Fitting a helical minibinder to a bacterial YdeI domain

The surface this binder covers is mostly helical, with lysine-rich patches at either end and a tyrosine, a valine and a histidine between them. It belongs to a bacterial domain annotated as bacteriocin-protection, YdeI or OmpD-associated. The binder has 68 residues and lays two helices, joined by a loop, against it. All structures and binding outcomes here come from scoring predicted interfaces, not from measurement.

Target sequence: MNEPGLEQVRAAKADGRWDNANTASELNVPEDFLAALEDNPEAKRFFDTLNKSSRYVIAHELTNAKKTVTRKKRFNKFLNMLLRGAKP

Starting binder: MTTDEQIEELEDKFDEKLEEIMKEFQKVESNGGNPDDDDDVLEELEKKFEKVTKEFNKEVKEVEKEDS

Predicted complex (target, then binder):
Amino acid sequence: MNEPGLEQVRAAKADGRWDNANTASELNVPEDFLAALEDNPEAKRFFDTLNKSSRYVIAHELTNAKKTVTRKKRFNKFLNMLLRGAKP
Amino acid sequence: MTTDEQIEELEDKFDEKLEEIMKEFQKVESNGGNPDDDDDVLEELEKKFEKVTKEFNKEVKEVEKEDS
Repeated sequence: MNEPGLEQVRAAKADGRWDNANTASELNVPEDFLAALEDNPEAKRFFDTLNKSSRYVIAHELTNAKKTVTRKKRFNKFLNMLLRGAKP
Repeated sequence: MTTDEQIEELEDKFDEKLEEIMKEFQKVESNGGNPDDDDDVLEELEKKFEKVTKEFNKEVKEVEKEDS
């Protein structure tokens, strides 16, 4: 059950330690998206070249999805765009 | 149409509005060449996104309210 373990990490951030450890530039991007970037070096490298506005767009659309199917579609859309070197 | 389908339609409209805003900001990047005031660009983007998001959240609440 490795997927629930990642969800437990998010629960720990409620202590405030998580907020202190995060950088401002990555604070809003969901952890599962960041983890996917680590598994896809080309996407990670391109993501690191993005300005703050583009990173905000990704974070905003993922966090404001109301339905799981919509969040998954946005997640995959952005990841595939970054893999191709396309800006959001 | 189910509540879930109504919310998904609202999410699609939300995406369209956000894409329009992103096109405006892509034009700014092309003109500047350098992101001189990256924080100023982000602030303006956030304001436009927050306005659309506020409208979206209101519409979702109305759909959920009618269902209850």

Each round alters the best design so far and is compared with it.

What happens with G33→R + L42→F? The pair is expected to help and is kept. In the binder's second helix, L42 rests against target K52 and Y56; phenylalanine holds both and adds S53. R33, in the binder's loop, makes no lasting contact, so the broader ring is the likelier cause, though it is not tested alone.

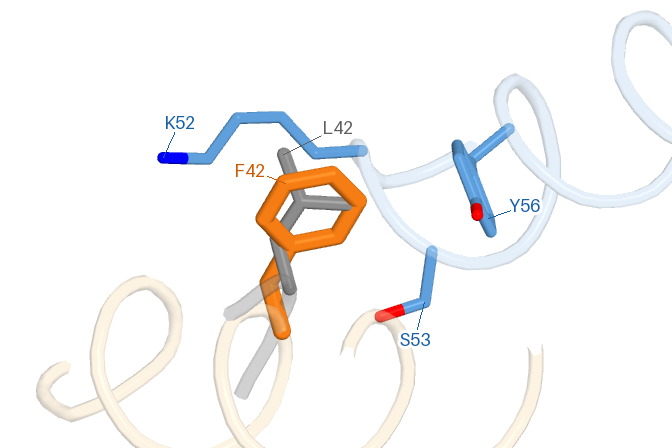
Binder L42→F beside target K52, S53 and Y56, with the old side chain gray, the new one orange and target residues blue. Each close-up shows one of several predicted models, with close polar atoms joined by dashes; the text follows the consensus of the predictions, so the two can differ.

How does E29→R + D38→R + D39→E + F42→Y fare? It is predicted to bind more weakly and is dropped. Binder Y42 and E39 preserve their predecessors' contacts, but R29 gives up a salt bridge to target K87, and R38 finds no partner. Replacing two acids with arginines may suit this lysine-bearing patch poorly.

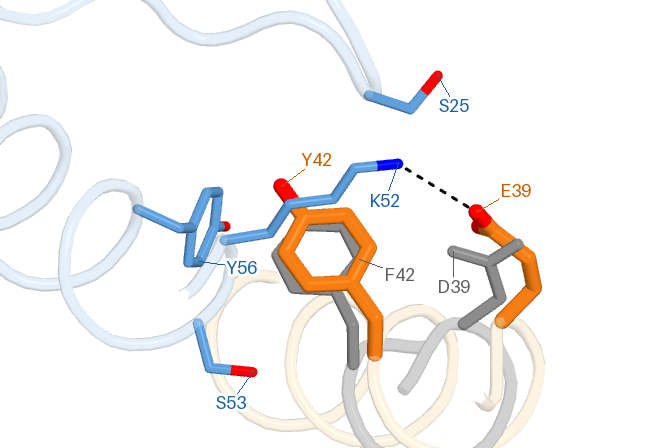
Binder F42→Y and D39→E near target S25, K52, S53 and Y56.

What about E11→D + L45→M? These changes are expected to hurt and are set aside. In the binder's first helix, E11 hydrogen-bonds to target T70 and the backbone of K66 and K67. Aspartate, one carbon shorter, loses those bonds and forms a salt bridge with target R74. Binder M45 adds contact with target Y56, but the lost network may matter more.

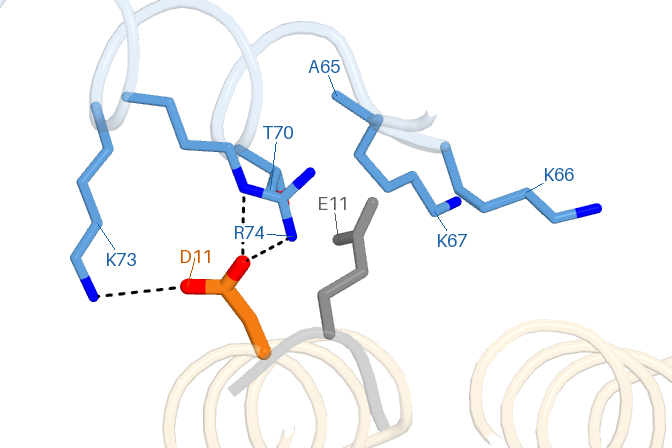
Binder E11→D among target A65, K66, K67, T70, K73 and R74.

And E11→D + F49→E? Predicted binding is far weaker, so neither stays. Binder D11 bonds to target T70 but again misses the backbone. In the second helix, binder F49 covers target Y56, V57 and H60, whereas glutamate reaches only Y56. A charge is probably a poor substitute on this largely nonpolar patch.

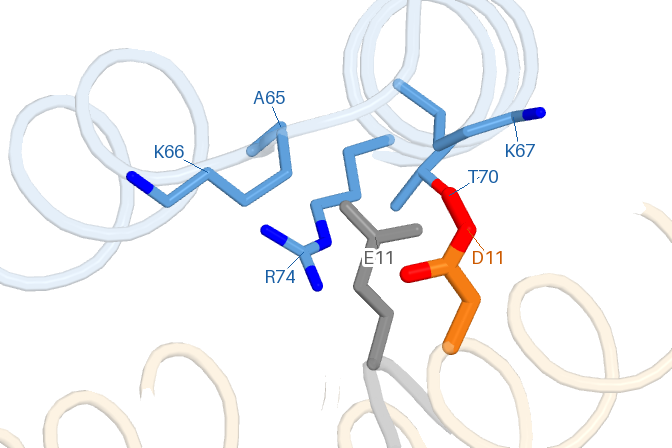
Binder E11→D with target A65, K66, K67, T70 and R74.

Where does E11→Q + F49→L lead? It is predicted to be very harmful and is discarded. Binder L49 retains all three of the ring's partners, but Q11 only grazes target T70 and R74. The binder shifts, and its D4 loses a salt bridge to target K67. Glutamine has glutamate's length, which suggests that charge matters too, although the leucine may share the blame.

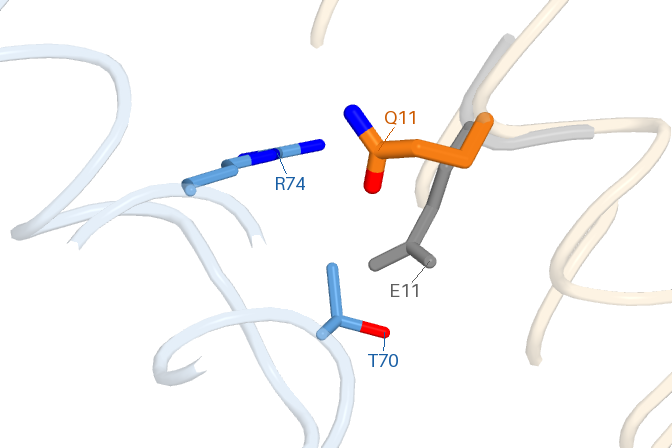
Binder E11→Q near target T70 and R74, with the old binder overlaid on the new pose.

What comes of E11→H + E46→R? The pair is expected to hurt badly and is not kept. It replaces the binder's hydrogen-bonding E11 and its E46, which lies against target Y56. The prediction cannot place this binder reliably, so there are no new contacts to interpret.

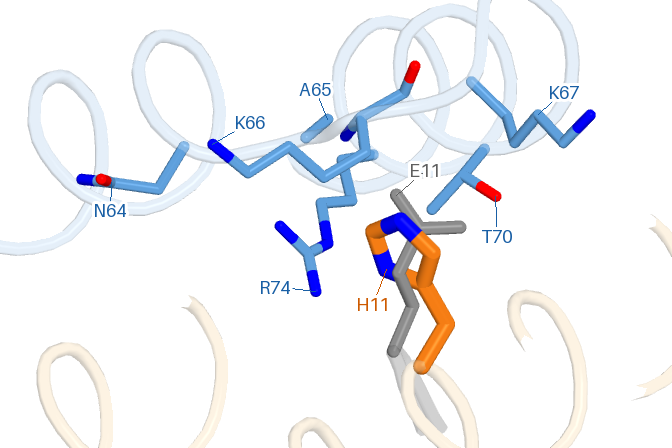
Binder E11→H with target N64, A65, K66, K67, T70 and R74.

How about Q26→R + E50→N? This design is predicted to bind more tightly and becomes the best design so far. Late in the binder's first helix, Q26 only brushes target P88. The longer arginine hydrogen-bonds to that residue's backbone and to target S53 and S54. Binder N50 remains marginal, so the arginine's reach plausibly explains the gain, perhaps aided by new bonds from binder D36 to target N51 and S53.

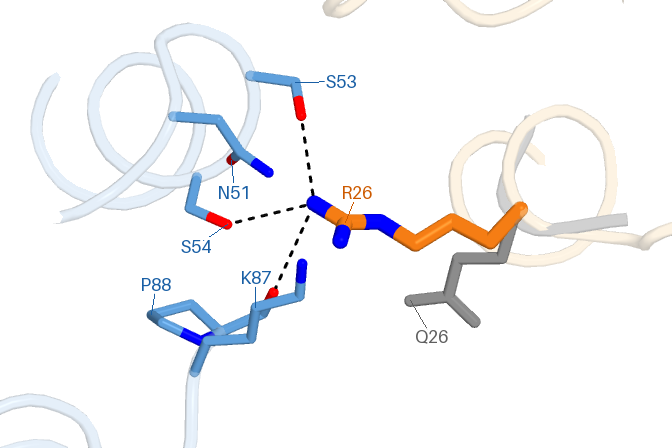
Binder Q26→R near target N51, S53, S54, K87 and P88, with the old binder overlaid on the new pose.

What does T3→A + E46→K + F49→M + K61→R do? The set is predicted to be helpful, and all four carry forward. Binder K46 still lies against target Y56, and flexible, nonpolar M49 covers target Y56, V57 and H60 as phenylalanine did. Binder A3 and R61 stay off the interface. Elsewhere, binder F14 gains target E61 and the contacts around target N51 rearrange, but no single change clearly explains the result.

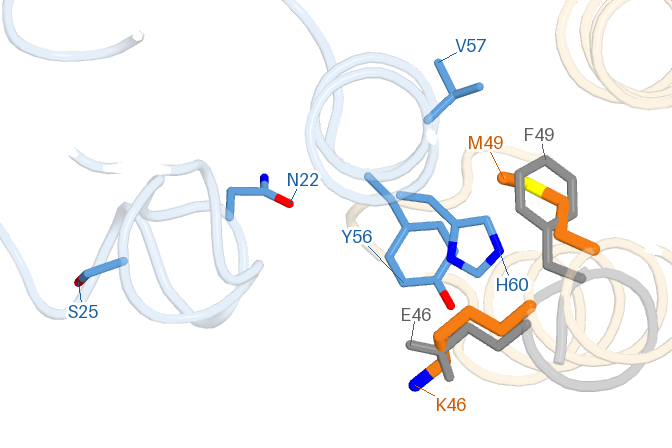
Binder F49→M and E46→K near target N22, S25, Y56, V57 and H60.

What follows from L18→Y + N50→Q? Both are dropped, as the pair is expected to hurt. Binder N50 by now hydrogen-bonds to target Y56, and glutamine does likewise. Midway along the first helix, binder Y18 adds target H60 to leucine's contact with E61, but binder I7 loses target K66 and F14 loses target E61. The larger ring may nudge this helix out of place.

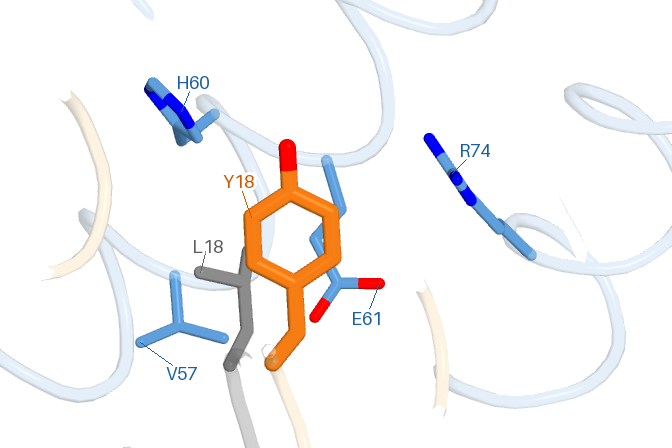
Binder L18→Y beside target V57, H60, E61 and R74.

How does the design respond to E11→F + F56→L? It is predicted to bind much more weakly, and the changes are abandoned. Binder F11 touches target T70 and R74, but its ring cannot supply glutamate's hydrogen bonds. Binder L56 loses phenylalanine's contact with target K66, while binder D4 and I7 also leave target K67 and K66. Both changes probably loosen the hold on that loop.

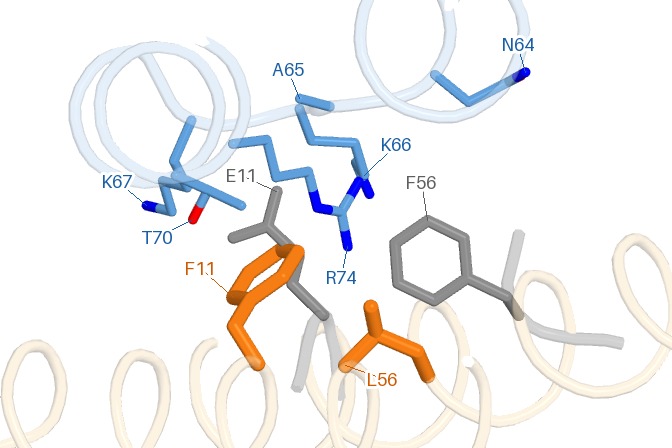
Binder E11→F and F56→L near target N64, A65, K66, K67, T70 and R74.

What is the effect of D37→R + L45→M? It is predicted to be harmful and goes no further. Binder position 37 has no stable partner before or after, and M45 again adds target Y56 to leucine's contact with S53. Binder P35, however, loses target N51 and S53. The loop may be disturbed, but methionine at 45 has now appeared in two setbacks, leaving the cause open.

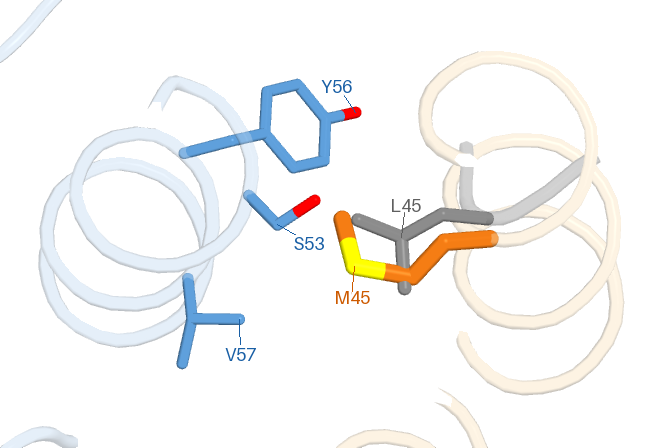
Binder L45→M with target S53, Y56 and V57.

And F14→D + D15→S + T53→D + V60→P? These are expected to hurt greatly, and none is retained. Binder F14 spans target E61, N64 and R74, while aspartate only skims R74. Binder S15 trades a salt bridge with target R74 for a hydrogen bond. Binder D53 keeps its bond to target H60 and adds N64, but P60 loses target K66. Lost packing and a proline within a helix are both plausible causes.

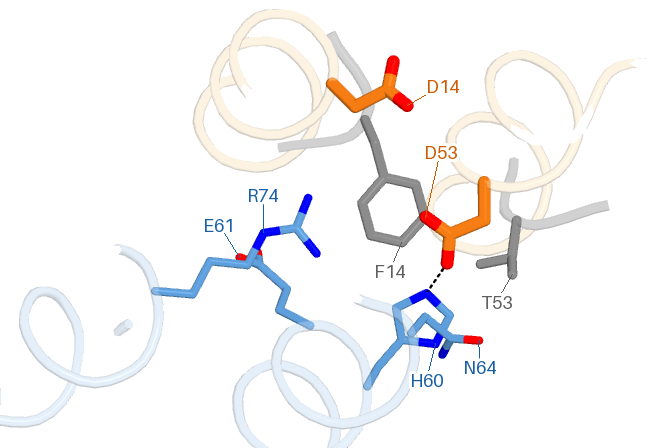
Binder F14→D and T53→D near target H60, E61, N64 and R74.

What results from F14→N + F42→V? The prediction is for far weaker binding, so the best design so far stands. Binder N14 hardly reaches target R74. Binder F42 had settled against target L27, K52, S53 and Y56, of which valine just grazes S53. The binder shifts, as might be expected when each helix loses a broad supporting ring.

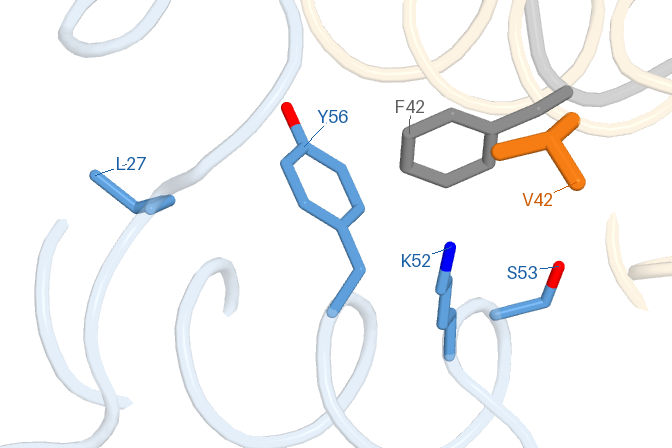
Binder F42→V beside target L27, K52, S53 and Y56.

How do L18→E + E29→K + F42→I + M49→L turn out? Together they are predicted to be very harmful and are discarded. Binder E18 bonds to target H60 but sets a negative charge beside target E61. Binder K29 loses a hydrogen bond to target N51, I42 gives up nearly all the ring's contacts, and L49 loses target V57. Repulsion and thinner packing could both contribute.

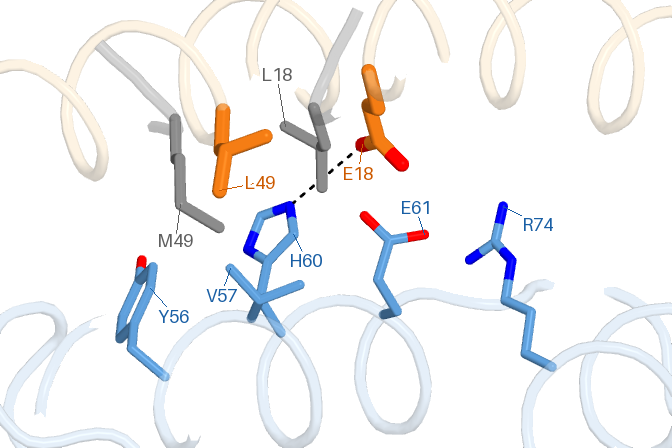
Binder M49→L and L18→E near target Y56, V57, H60, E61 and R74.

What about P35→E + F56→Y? The pair is expected to hurt severely and is left behind. The binder's new tyrosine keeps target K66 and adds a hydrogen bond to the backbone of target N64. In the binder's loop, glutamate loses proline's contacts with target N51 and S53. Proline's rigidity may hold that loop in shape, though the tyrosine cannot be cleared.

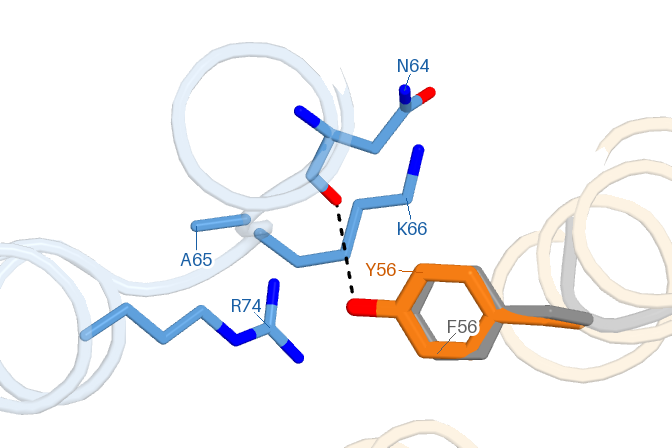
Binder F56→Y with target N64, A65, K66 and R74.

What happens with D4→F + L18→P? This design is predicted to bind far more weakly and is not adopted. Binder F4 forfeits the salt bridge to target K67. Binder P18 still touches target E61, but proline lacks the backbone hydrogen a helix needs. Binder I7 and E8 lose target K66 and K67, consistent with a distorted first helix.

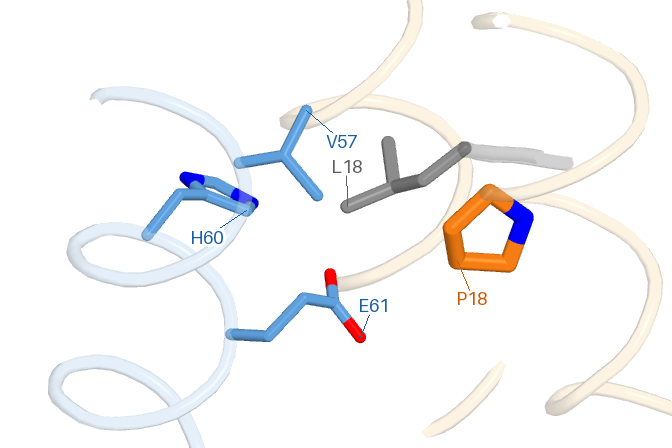
Binder L18→P beside target V57, H60 and E61.

The best design overall comes from the eighth round and carries T3→A + Q26→R + G33→R + L42→F + E46→K + F49→M + E50→N + K61→R. Its interface is modelled with confidence, and it is predicted to bind far more tightly than the start.

Final binder: MTADEQIEELEDKFDEKLEEIMKEFRKVESNGRNPDDDDDVFEELKKKMNKVTKEFNKEVREVEKEDS

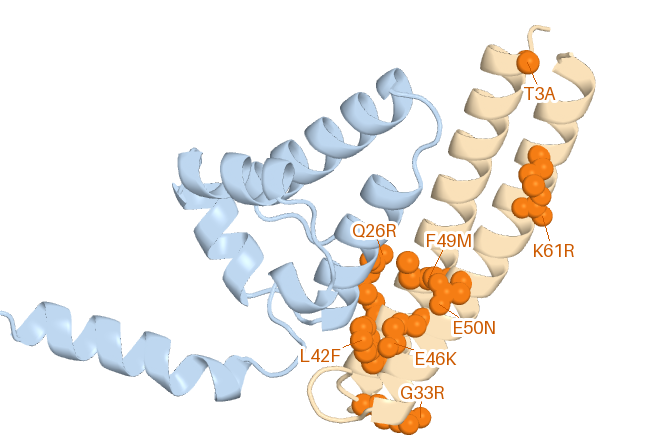
The final complex, with the target pale blue, the binder pale orange and side chains that differ from the start as orange spheres.

So what does this target want? Since changes always came in groups, these preferences are inferences. The predictions favor glutamate at binder position 11, with the length and charge to engage target T70 and the K66–K67 backbone. Around it they favor acids at binder 4 and 15, facing target K67 and R74, and nonpolar I7, F56 and V60 against target K66.

Across the rest of the interface, they favor phenylalanine at binder 14 and 42, leucine at 18 and 45, and methionine or phenylalanine at 49, covering target Y56, V57 and H60. Binder R26 offers a long hydrogen-bond donor for the backbone of target P88, and P35 fits against target N51 and S53. The predictions argue against replacing binder E11, shrinking the rings at 14 and 42, placing an acid at 18 or 49, or putting proline into either helix.